Q: The target is ADP-ribosylation factor 5 isoform X1 from Octopus: MGVPLSCRGGSGGHLLGGPSKVLMVGPTKAGKTHLLYSWLLGQQAVVSTHPTLEFNVEKIITRDGRIFLVWDISGCERFRPKRRHFLEGTQAIVFVIDSAKPLQLKLAKLDLWEILQENELKLCPLLVIANKQDSKESLPVENVSDEMGLSNIQDRMWSIIAISALETEGVDKALRELCRLLDEHRASMP

The starting design is a 64-residue minibinder: MTAEELEEEQDELEKFLYRDFMRKAHASKGQAEFNRYKQEWFSKLIALRARYEVLIAEARRAEQ

Folding the sequences together gives this model.
Amino acid sequence: MGVPLSCRGGSGGHLLGGPSKVLMVGPTKAGKTHLLYSWLLGQQAVVSTHPTLEFNVEKIITRDGRIFLVWDISGCERFRPKRRHFLEGTQAIVFVIDSAKPLQLKLAKLDLWEILQENELKLCPLLVIANKQDSKESLPVENVSDEMGLSNIQDRMWSIIAISALETEGVDKALRELCRLLDEHRASMP
Amino acid sequence: MTAEELEEEQDELEKFLYRDFMRKAHASKGQAEFNRYKQEWFSKLIALRARYEVLIAEARRAEQ
């Protein structure tokens, strides 16, 4: 368990109100659903998005009592006109990438940059998770960042980490970084 | 109703269901209650989408 999000560093040490909504997106088979259910169940649970609805939502409660509503959305839902209301109130974006499939990074980049243009998501901090670092074929995190064009992001806070979602340490690191990014983002707002 | 009007009606109903679920999810006490509210919402949403798929297809055929 990482540093609690409810303890704002130099700005104060009180709990934030109600659940924080998080959008989890990224290519199919990058490990989004596995990561989500590892956070929920604490171990290697594998659950797909709902086959008919093509999304899922889970309530994650950290050991420090911080609450997230994490939305695991496949591509079909967010591209439907007039149905983008599922994006309302999103406070952070988690984009999960398969680091072991470098040929797919160009498509992932296009998907990410389209998501960053959504009006409902304009100011949300971005966490990029370069997953599957246990693979010998995985790209170093710096190469993933370069290929995704992350240094060109100027309108929000962002961070990238390299993990293996098969490992408890990686799962915990991802949650800690999400918490840190949210706290830093909120501390920077007027 | 036209296909466009049906799509707008569906969108408003989905917004209502979503906002109702979010209120309940926010207030839920533990995972069992959250999961119950989620399954109720999923069931309603699946039924709504299946109904409007048929209605919209019929309206589009009538508009040709």

Where do they meet?

A: Two binder helices and their connecting loop cover a hydrophobic patch of the target: strand residues Phe55, Val57, Leu69 and Trp71, plus helical Phe86. Target Lys21, Glu58, Lys59, His85 and Glu88 provide polar surroundings. All structures and binding effects here are computed and remain experimentally untested.

Q: Each round builds on the best design so far, the baseline. In which direction does H26E/F34L push binding?

A: Sharply downward in the prediction, with no reliable bound structure. Binder His26, in the first helix, had touched target Pro19. Binder Phe34, in the second, had covered target Val57, Glu58, Lys59 and Leu69, a span leucine may be too small to fill.

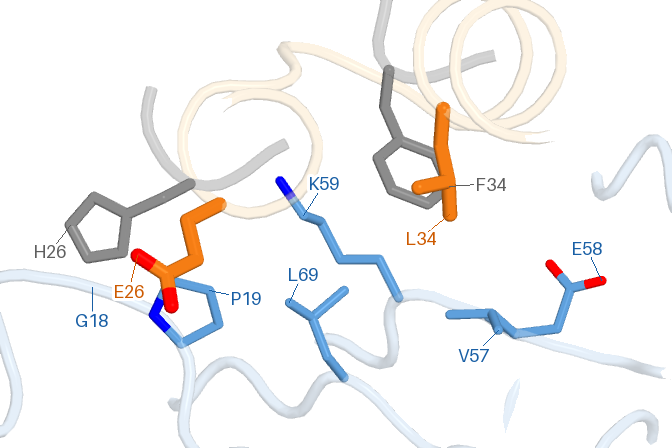
H26E and F34L near target Pro19, Val57, Lys59 and Leu69, with old side chains gray, new ones orange and target residues blue. The close-ups each come from a single predicted structure, whose polar contacts are dashed; the text follows the consensus of the predictions, so the two can differ.

Q: Where does H26T/F42H land relative to the baseline?

A: Above it, as predicted, and it becomes the baseline. Binder Thr26 still touches target Pro19. In the second helix, His42 keeps target Leu53 but loses phenylalanine's contacts with His50 and Phe55. These contacts don't explain the gain.

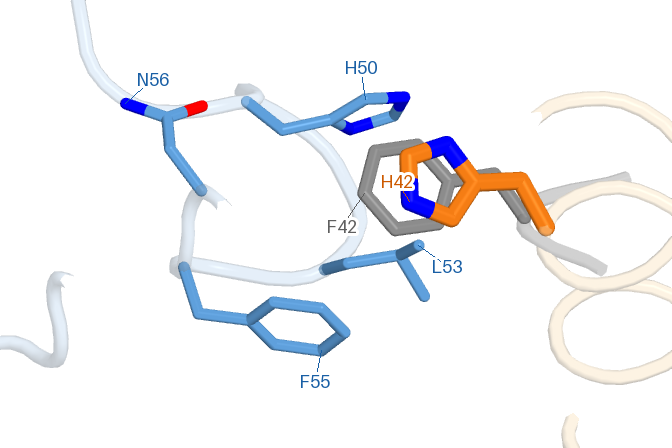
F42H beside target His50, Leu53 and Phe55.

Q: Briefly: E7Q/K38E and binding?

A: They greatly impair predicted binding, leaving the placement uncertain. Binder Glu7, early in the first helix, had touched target Lys82. Second-helix Lys38 had hydrogen-bonded to target Val57's backbone and formed a salt bridge with Glu58, which a glutamate would probably repel.

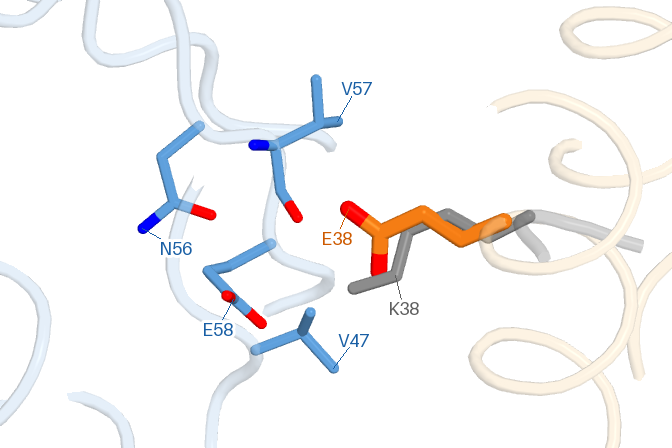
K38E near target Val57 and Glu58.

Q: How does Y18K/H42Y alter recognition of the target?

A: Modelled recognition worsens. First-helix Tyr18 had nestled among target Trp71, His85, Phe86 and Glu88, hydrogen-bonding to Lys21 and the Glu88 backbone. Lysine manages only Trp71 and a bond to the His85 backbone. Binder Tyr42 adds target Phe55, so losing Tyr18's ring and hydroxyl seems the likelier cost.

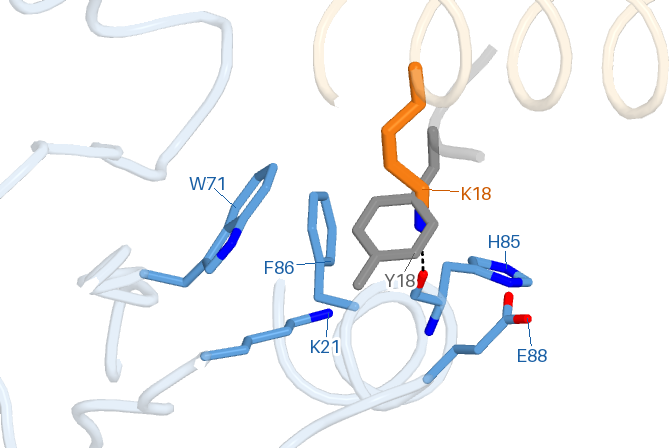
Y18K among target Lys21, Trp71, His85, Phe86 and Glu88.

Q: Does E8L/F34Y improve on the baseline?

A: No, predicted binding declines steeply. First-helix Glu8 only grazed target Lys82, and leucine finds no lasting partner. Binder Tyr34 gains a hydrogen bond to target Val57's backbone but loses Leu69, perhaps because the hydroxyl displaces the ring.

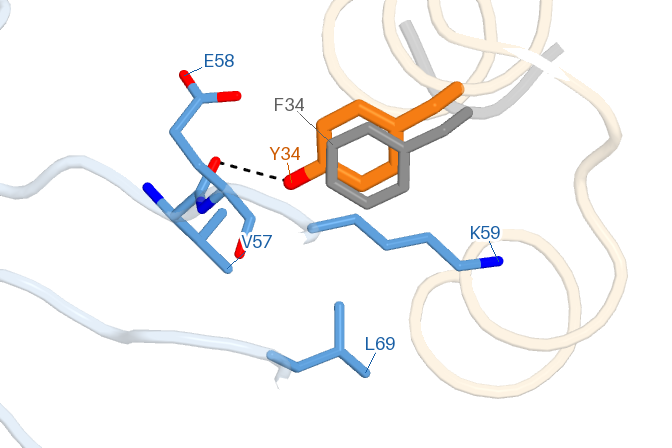
F34Y beside target Val57, Glu58, Lys59 and Leu69.

Q: Which way does E14D/A25D move binding?

A: Far downward, with no dependable complex predicted. In the first helix, Glu14 had brushed target His85, while Ala25 sat against Leu69, its backbone bonded to Lys59. A carboxylate probably suits that close hydrophobic contact poorly, though either change could be responsible.

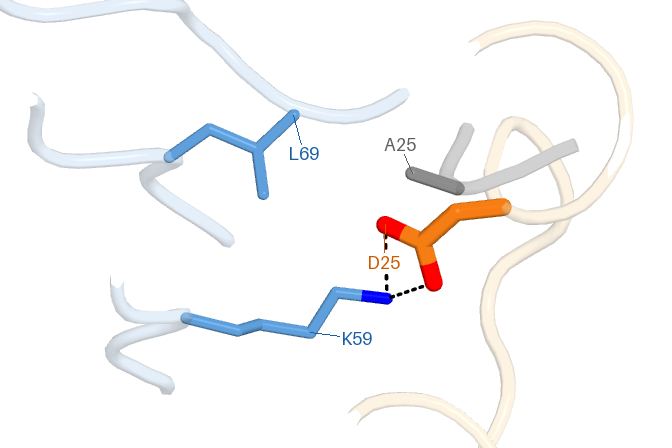
A25D near target Lys59 and Leu69.

Q: Where does E7I/F34S land?

A: Far below the baseline in predicted binding, again without a trustworthy placement. Isoleucine removes binder Glu7's charge near target Lys82, and serine removes the ring covering target Lys59 and Leu69. Every Phe34 replacement has fared badly, though always alongside another change.

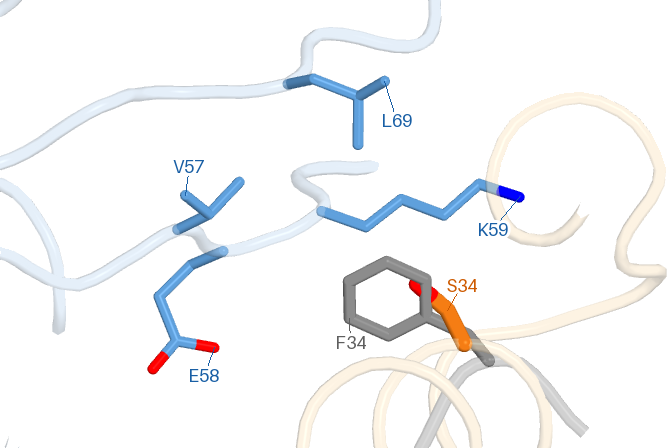
F34S near target Val57, Glu58, Lys59 and Leu69.

Q: In short, T26I/S28Q and binding?

A: They severely impair it in the model. Binder Ile26 retains target Pro19. In the loop, Gln28 keeps its backbone hydrogen bond to target Lys59 but loses the one from serine's side chain. Binder Met22 and Ala25 also leave target Leu69, suggesting a shifted fit despite new contacts elsewhere.

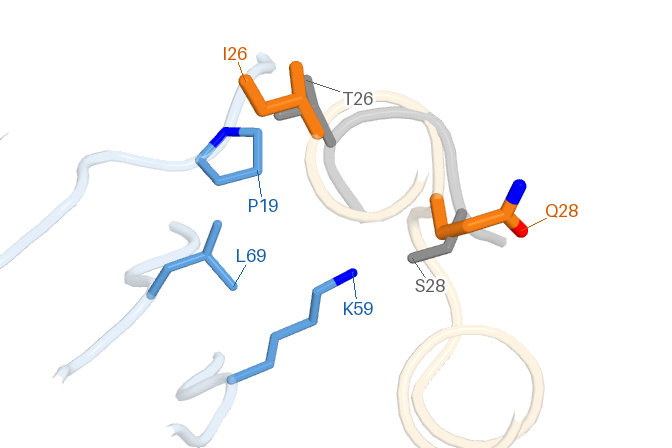
T26I and S28Q near target Pro19, Lys59 and Leu69.

Q: What does R19A/R49K do to recognition?

A: It is predicted to worsen greatly. First-helix Ala19 cannot replace arginine's salt bridge to target Glu88, and binder Tyr18 loses its bond to that residue's backbone. Second-helix Lys49 gains target Leu53 but, like arginine, sits near positively charged Arg83. The lost grip on Glu88 is a plausible cause.

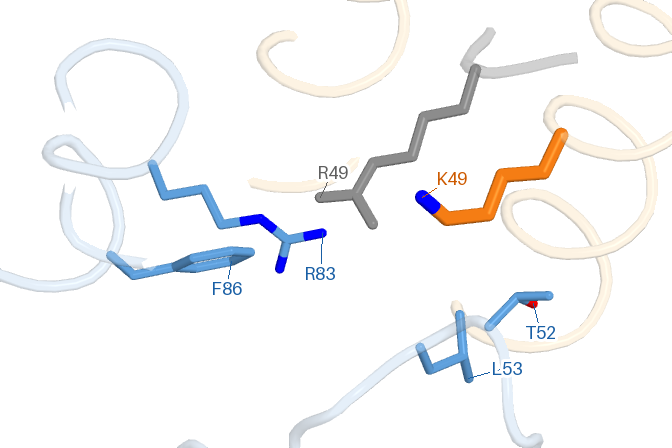
R49K near target Leu53 and Arg83.

Q: Does F21I/S28D bind better than the baseline?

A: No, computed binding falls a long way. First-helix Phe21 had rested on target Val57 and Trp71, which the shorter isoleucine no longer holds. Binder Asp28, like glutamine earlier, keeps only the backbone bond to target Lys59, despite its complementary charge.

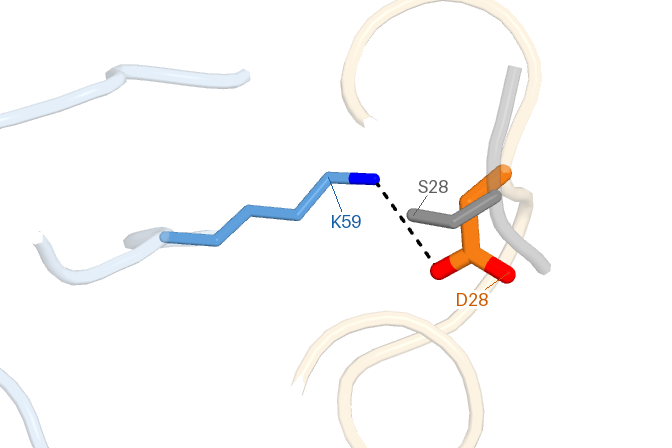
S28D beside target Lys59.

Q: In which direction does D11N/H42F push binding?

A: Nowhere much, by the prediction, so the baseline stays. First-helix Asp11 had touched target Lys82, which asparagine only skims. Binder Phe42 recovers target His50 and Phe55. Either the changes offset each other or neither matters much.

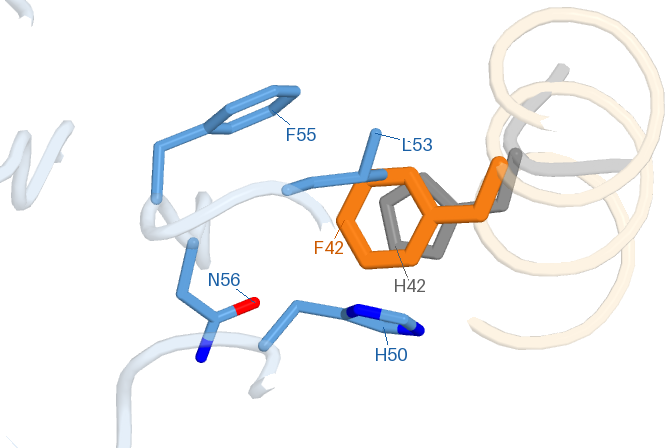
H42F beside target His50, Leu53 and Phe55.

Q: Where does N35Q/L45Y stand?

A: Above the baseline in the prediction, and both second-helix changes carry forward. Binder Asn35 hardly reached target Glu58, whereas the longer glutamine hydrogen-bonds to it. Tyr45 keeps leucine's contacts with target Leu53 and Phe55 and adds Phe86. Either could supply the gain.

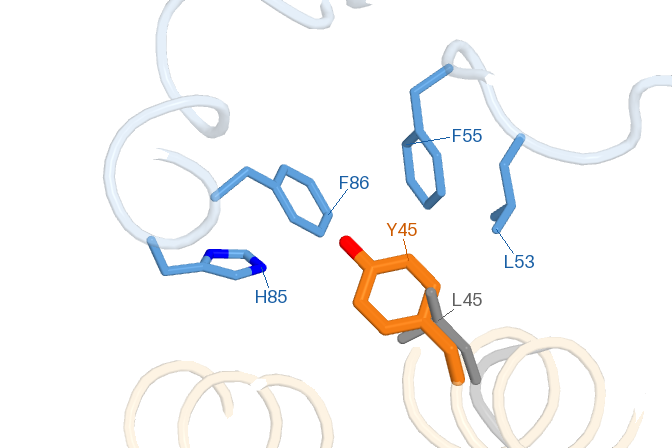
L45Y near target Leu53, Phe55 and Phe86.

Q: Briefly: E14F and binding?

A: It improves predicted binding and joins the baseline. Binder Glu14 had been touching and hydrogen-bonding to target His85. Phenylalanine gives up the bond but lays a ring against the histidine, plausibly a better match. Elsewhere, binder Asp11 gains a salt bridge to target Arg84, while His42, Tyr45 and Ile46 leave target Leu53. This change comes alone, so it earns the credit.

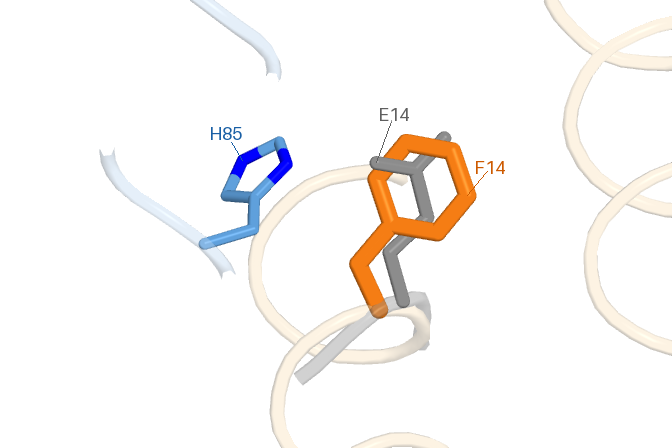
E14F beside target His85.

Q: How does K15M/W41Y affect recognition?

A: Modelled recognition is essentially unchanged, and neither is kept. First-helix Lys15 had no consistent partner, while methionine reaches target His85 and Glu88. In the second helix, the smaller Tyr41 keeps target Phe55 and Trp71 but loses tryptophan's contact with Phe86. Gain and loss may cancel.

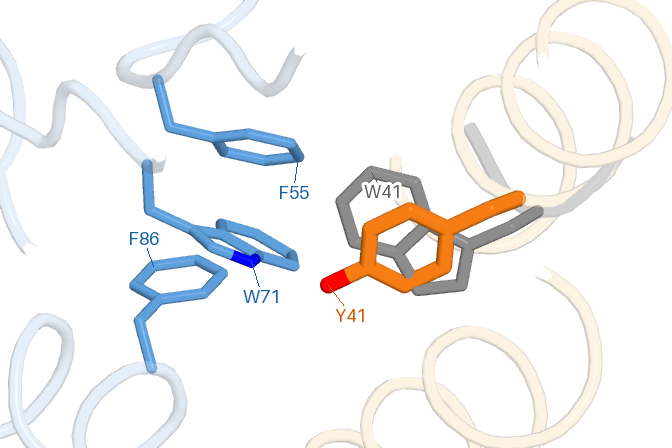
W41Y near target Phe55, Trp71 and Phe86, with the old binder laid onto the new pose.

Q: Does K15M/Y45L improve binding?

A: No, it is predicted to be on a par, and the baseline stands. Binder Met15 again reaches target His85 and Glu88, while Leu45 keeps Phe55 but loses Phe86. Tyrosine therefore seems dispensable here, at least alongside Met15.

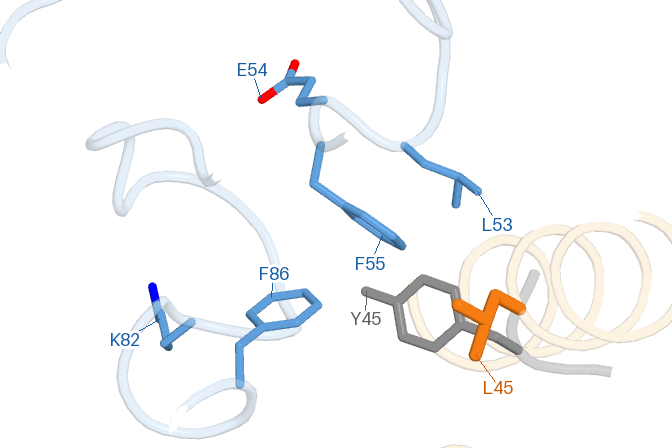
Y45L near target Phe55 and Phe86.

Q: Which design is best overall?

A: The one carrying E14F/H26T/N35Q/F42H/L45Y. It has a confidently modelled interface and is predicted to bind far better than the start: MTAEELEEEQDELFKFLYRDFMRKATASKGQAEFQRYKQEWHSKYIALRARYEVLIAEARRAEQ

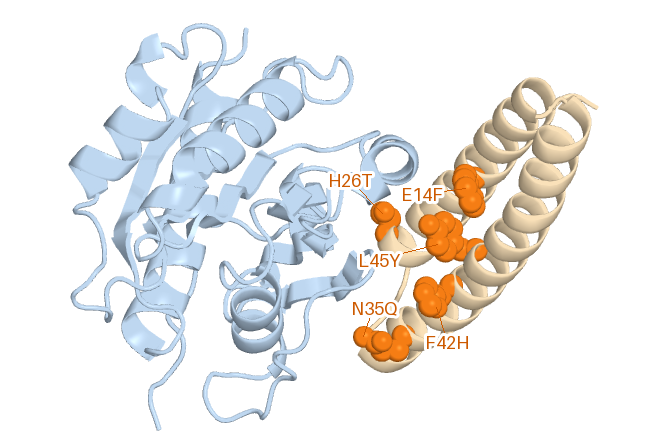
The final complex, with the target pale blue, the binder pale orange and side chains differing from the start as orange spheres.

Q: What does this target want from a binder?

A: The predictions favor an aromatic core: binder Tyr18, Phe21, Phe34 and Trp41, helped by Met22, over target Phe55, Val57, Leu69, Trp71 and Phe86. They also favor phenylalanine at binder position 14 against target His85, the only change tested alone.

Around that core, they favor binder Arg19 facing target Glu88, Lys38 and possibly Gln35 facing Glu58, and small Ala25 and Ser28 beside Lys59. Binder positions 15, 42 and 45 look more tolerant, and tyrosine may serve at 41.

Though the evidence comes from paired changes, the predictions argue against replacing binder Tyr18, Phe21 or Phe34, removing the positive charge at 19 or 38, putting an acid at 25, or enlarging Ser28.